Mutating a minibinder against a DUF2202 protein

The target was the DUF2202 domain-containing protein from Nitrosococcus oceani.

Target sequence: MSETVSNILIEAINDEYKARATYRHVIRKFGEIRPFINIVEAESRHIEALLPLFHKYGVAVPGDNWASRIEAPLSVLEACQIGVEAEIENANMYDRLLESTADYPDVRRVLVQLQRASIDNHLPAFRRCVERGGSPGQGWQHGHRHDA

Starting binder: MTSNEKLTELYRLIDEFRRRPGFDIFEKMEFLDKLDRVIIDSDFSDETVRKIKKAFKEEVKKL

All structures and binding outcomes here were predicted by computer, and none was measured in an assay.

The first mutant combined F26M, M29F, L32F and I40E, all in binder helix 2, and was computed to be strongly unfavorable. Originally, F26 lay against target R109, V110 and Q113, M29 against the patch around H46 and L114, L32 against R45, and I40 against N38, I39 and A125. The mutant could not be placed reliably on the target, so no single mutation could be blamed.

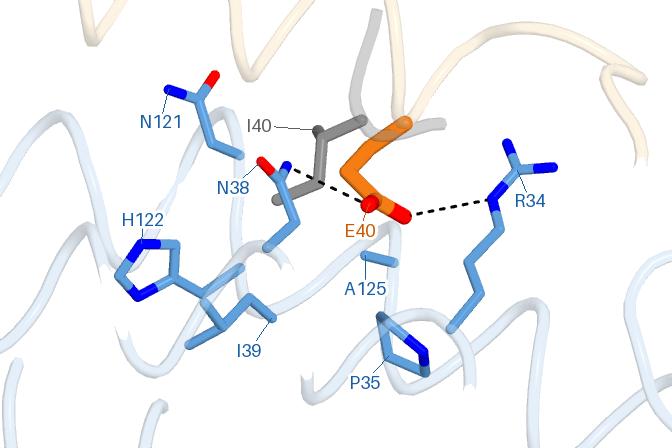
I40E near target N38, I39 and A125, with the old side chain in gray, the new one in orange and target residues in blue. Here and below, any dashes link polar atoms that lie close in one sampled model; the description keeps to bonds found in a majority of the models.

S3N, I40L and D46N together were computed to be favorable. L40 kept the isoleucine's contacts, added target P35 and N121, and hydrogen-bonded through its backbone to R128, so leucine's shape may have suited this site better. In helix 3, N46 exchanged a salt bridge with target R34 for packing on I37 and a hydrogen bond to the E32 backbone. N3, in helix 1, had no lasting contact. This mutant became the parent sequence.

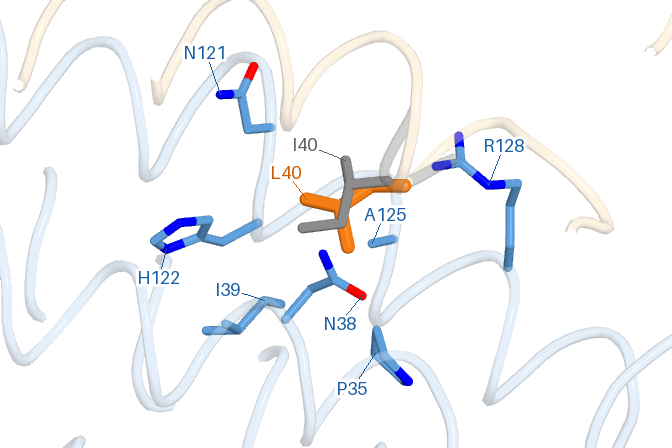
I40L among target P35, N38, I39, N121, A125 and R128.

Next came F26D with the loop mutations D43E and S45D, a set computed to be highly unfavorable. D26 formed a salt bridge with target R109 but gave up the ring's packing, and nearby binder I25 and M29 both came off target A49. The loop residues only grazed the target before and after. An ion pair was probably a poor substitute for a broad nonpolar surface.

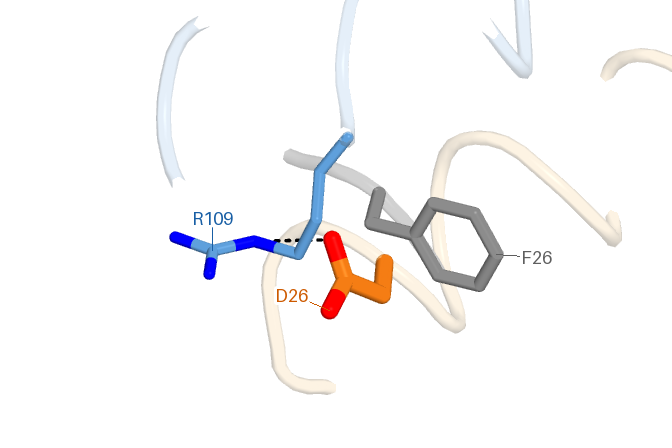
F26D beside target R109, with the old binder superimposed on the new pose.

The mutant carrying I25V, F26Y, E30V and D43E was computed to be unfavorable. In helix 2, the shorter V25 kept target A49 but lost E48, and Y26 kept target R109 and V110 but lost Q113. V30 still met target Q113, and E43 stayed peripheral. Thinner packing at this end of the helix was a plausible cause.

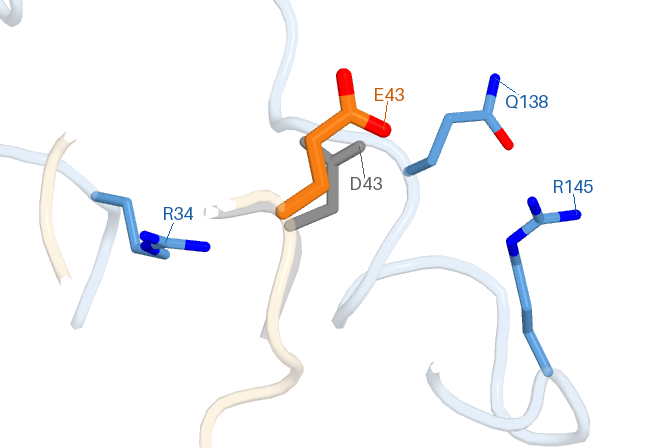
D43E near target R34, Q138 and R145.

Combining E30S, D36L, L40I and F44Y was computed to be very unfavorable. No dependable binding geometry emerged. D36L removed the helix 2 carboxylate that had paired with target R45, and L40I undid the broadly packed leucine. Either could have mattered, as could losing E30 against target Q113, whereas loop residue F44 had only brushed target R34.

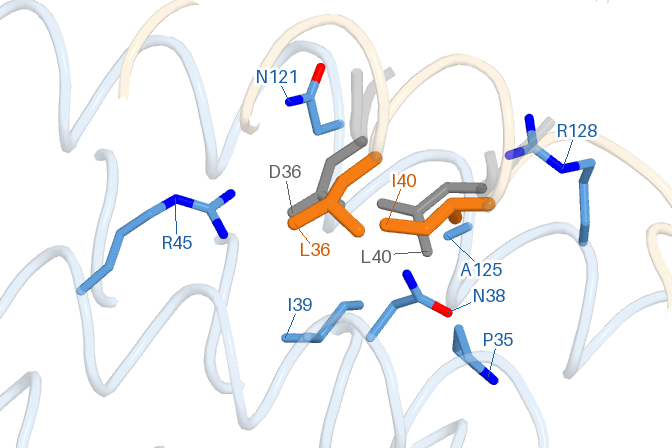
L40I and D36L overlaid on the parent's pose, near target N38, R45 and A125.

F26L, R37K, I39Q and D41E, all in helix 2, were computed to be unfavorable by a wide margin. L26 kept the ring's partners, but binder E41 lost the salt bridge that aspartate had made with target R128, suggesting that length mattered as well as charge. K37 replaced a salt bridge to target D120 with a hydrogen bond to its backbone, and Q39 remained marginal. Binder D33 also stopped packing against target H46.

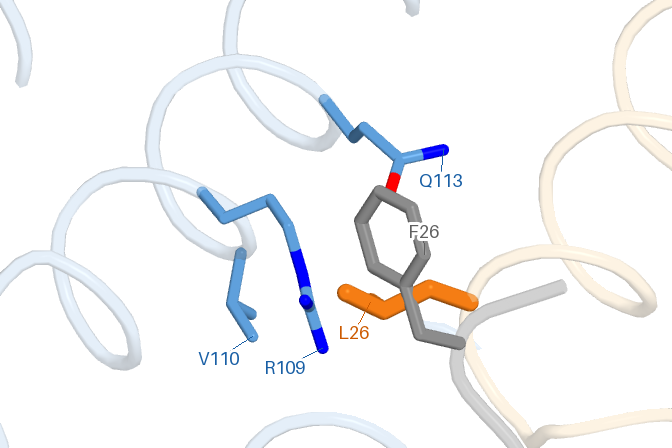
F26L against target R109, V110 and Q113.

A mutant with L35A, R37K, R50L and K53Q was computed to be favorable. In helix 3, L50 traded a salt bridge with target E32 for packing against E32 and I37. K53 had paired with target E41 but sat near the positive R45, whereas neutral Q53 bonded to the target I37 backbone, perhaps relieving repulsion. K37 again bonded to the target D120 backbone, and A35 had no stable contact. Elsewhere, binder N3, L7 and D43 engaged the target loop carrying W140 and H142. All four mutations were carried into the new parent sequence, with their separate contributions unresolved.

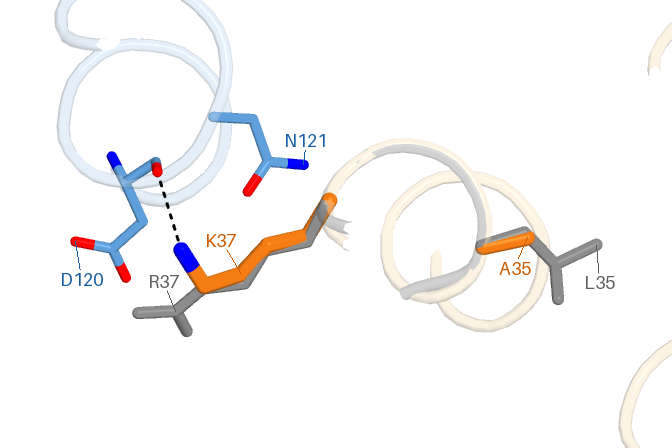
R37K and L35A, shown with target D120 and N121.

I25L, L32I and E47V were computed to be unfavorable. I25 had rested on target E48, A49 and P52, while leucine only skimmed A49. I32 lost a backbone hydrogen bond to target R45, and V47, in helix 3, could not replace glutamate's hydrogen bond to target Q141. Binder M29 and D33 also lost contacts with target H46, so even swaps between isomers may have unsettled the helix.

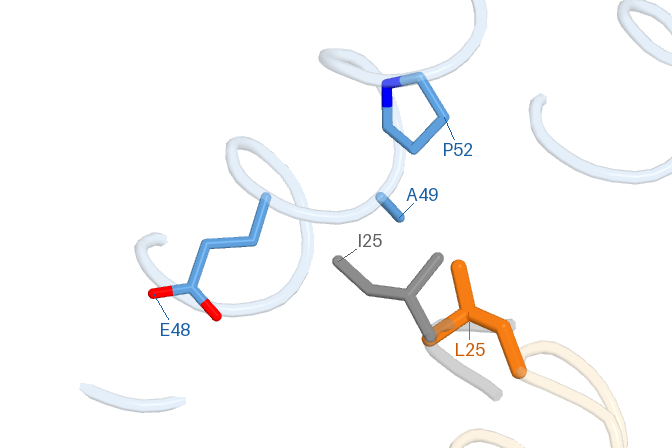
I25L beside target E48, A49 and P52.

For L7S, F26Q and V49T, the effect was computed to be unfavorable. In helix 1, serine lost leucine's packing against the rings of target W140 and H142. Q26 hydrogen-bonded to target R109 but no longer reached Q113, while T49, in helix 3, kept target I37 and added R34. New backbone bonds to target R34 apparently did not offset the lost nonpolar contact.

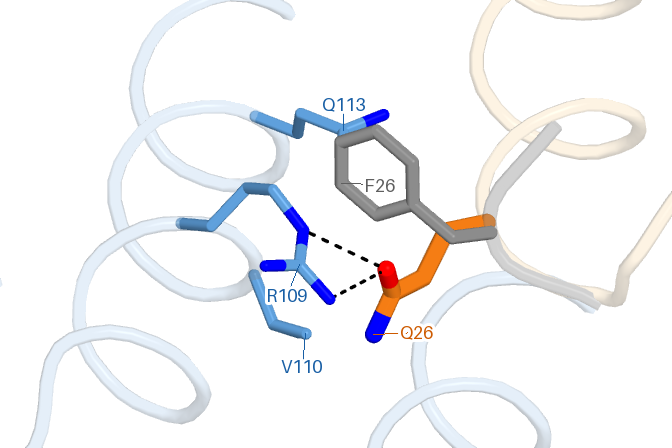
F26Q near target R109, V110 and Q113.

Introducing L40E, E47P and V49E was computed to be strongly unfavorable. E40 hydrogen-bonded to target N38 but lost I39 and N121. P47 lost the bond to target Q141, and E49 left target I37. The binder shifted and shed contacts with target W140 and H142, consistent with a cost for putting charges where nonpolar side chains had packed.

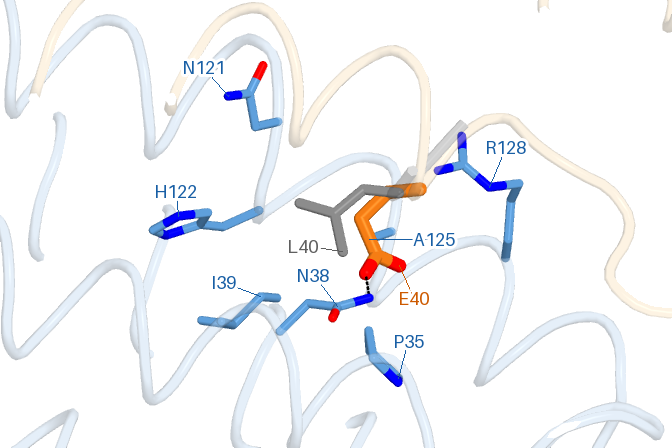
L40E among target P35, N38, I39 and A125.

The combination of F26D, E30L, L40Q and L50R was computed to be highly unfavorable. D26 and R50 formed salt bridges with target R109 and E32, respectively, but left V110, Q113 and I37. Q40 lost target P35, I39 and N121, position 30 stayed marginal, and the binder moved. Polar contacts again seemed unable to pay for lost packing.

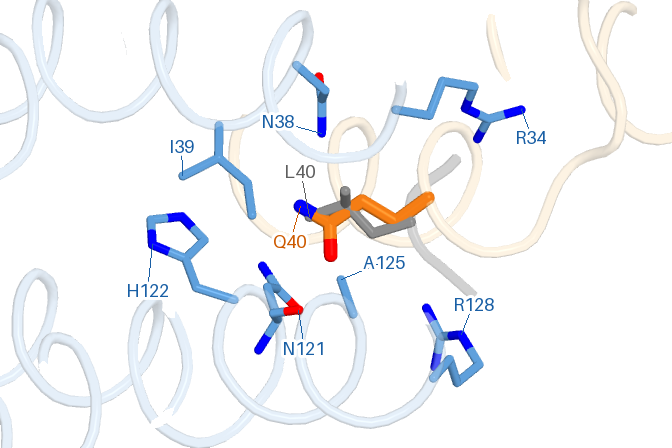
L40Q near target R34, N38 and A125.

L32F, D36M, S45E and N46K gave a mutant computed to be unfavorable. F32 spread across target E41, A42 and R45, but M36 exchanged the R45 salt bridge for contact with target N38. E45 lost serine's backbone pairing with target W140, and K46 lay against that tryptophan instead of target I33 and R34. Here, added packing may have failed to replace well-placed polar bonds.

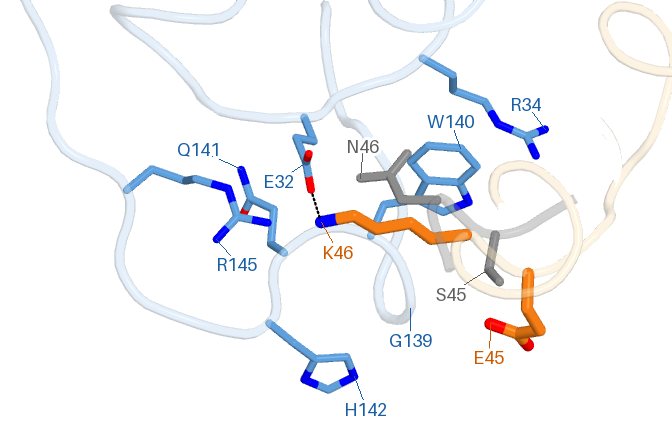
N46K and S45E near target R34, G139, W140 and Q141.

With L40A, N46D and Q53F, the result was computed to be very unfavorable. Alanine kept the backbone bond to target R128 but none of leucine's packing, probably leaving a gap. D46 had no persistent partner, and F53 leaned on target N38 instead of bonding to the I37 backbone. The binder shifted, and N3 and L7 lost their contacts with target W140 and H142, respectively.

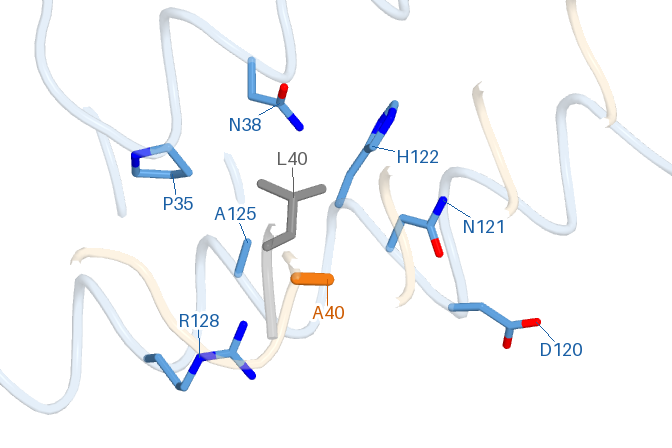
L40A among target P35, N38, A125 and R128.

M29E, L32S and E47S were computed to be unfavorable as a group. M29 had packed against target H46, A49, Q113 and L114, and glutamate abandoned this patch to pair with target R45. S32 still touched target R45, and S47 still bonded to target Q141. The vacated patch was a likely cause, along with the lost bond from binder D33 to target H46.

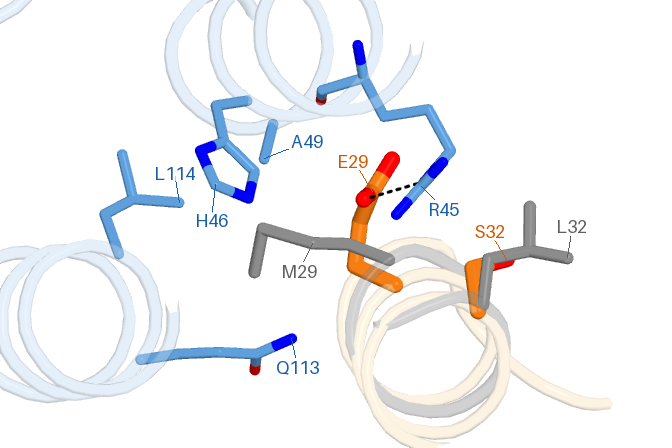
M29E and L32S near target R45, H46, A49 and L114.

Another mutant carried N3D, L32Q and N46Y and was computed to be unfavorable. D3 came off target W140, and Q32 lost the backbone bond to target R45. Y46 reached target E32, I37, W140 and H144 but gave up asparagine's bond to the R34 backbone. Binder L7 and D43 also lost contacts with the W140 loop, so the larger ring may have competed with existing interactions.

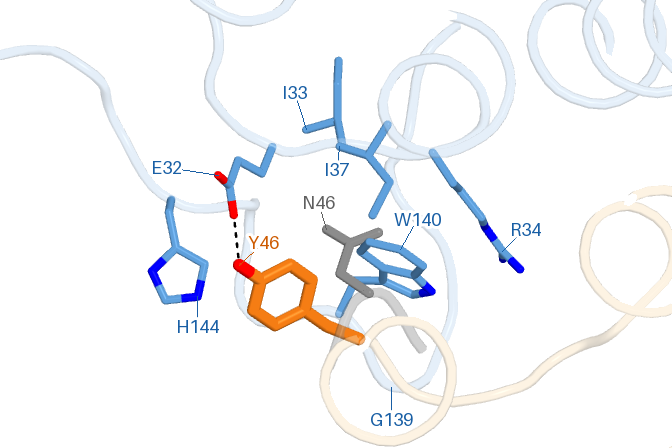
N46Y among target E32, I37, W140 and H144.

Together, K37R, I39A, D41K and D43N were computed to be unfavorable. R37 regained its salt bridge with target D120, N43 added a hydrogen bond to target R34, and position 39 remained peripheral. D41K was the likeliest liability, since it replaced a salt bridge to target R128 with a like charge.

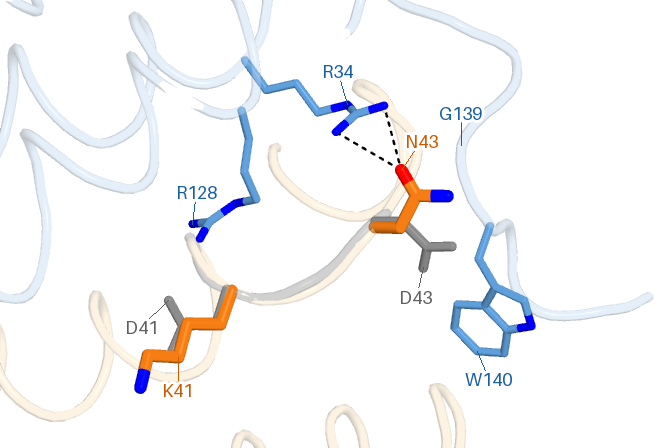
D43N and D41K, shown with target R34, R128 and W140.

The set N4D, L7A, D36K and F44Y was computed to be strongly unfavorable. Its placement on the target was too uncertain to assign new contacts. In the parent sequence, L7 and F44 had packed against target W140, N4 had grazed it, and D36 had paired with target R45. Lysine could have repelled that arginine, though this mutation was not tested alone.

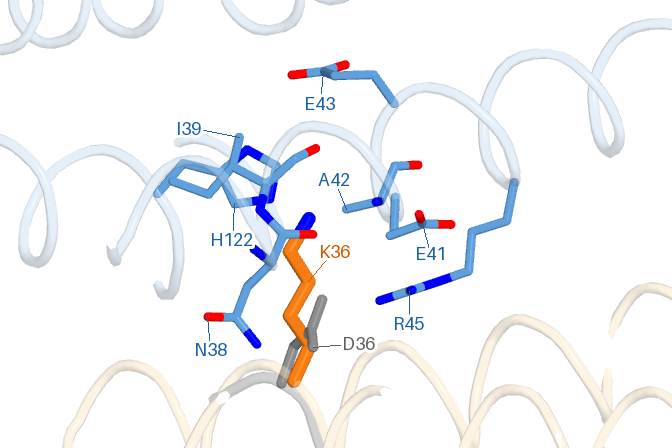
D36K overlaid on the parent's pose, near target N38, E41 and R45.

The best design was the parent sequence carrying S3N, L35A, R37K, I40L, D46N, R50L and K53Q. It was computed to be far more favorable than the starting binder, and its interface was predicted with confidence.

Final binder: MTNNEKLTELYRLIDEFRRRPGFDIFEKMEFLDKADKVILDSDFSNETVLKIQKAFKEEVKKL

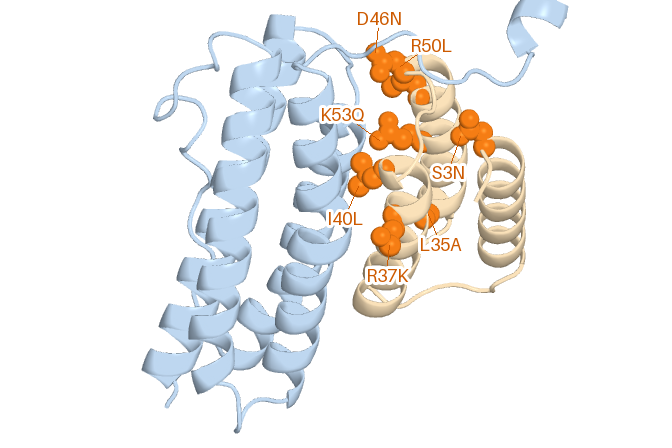
The final complex, with the target in pale blue, the binder in pale orange and side chains that differ from the start as orange spheres.

Because mutations always came in groups, the preferences at individual positions remained inferences. The predictions favored a nonpolar face on binder helix 2: I25 against target A49 and P52, F26 against R109, V110 and Q113, M29 against H46 and L114, and L40 among P35, I39 and A125. Beside these they favored aspartates, with D36 paired to target R45 and D41 to target R128. Binder D33, never mutated, bridged target R45, H46 and Q113.

Beyond that helix, the predictions favored nonpolar V49 and L50 against target I37, and neutral amides at binder positions 46 and 53 to bond with the target backbone. Binder L7 and the backbone of loop residues 43 and 45 held the region around target W140. They disfavored mutants that put charged or polar side chains at positions 26, 29 or 40, shrank L7 or L40, or replaced D36 or D41, even when a new salt bridge or hydrogen bond appeared in exchange.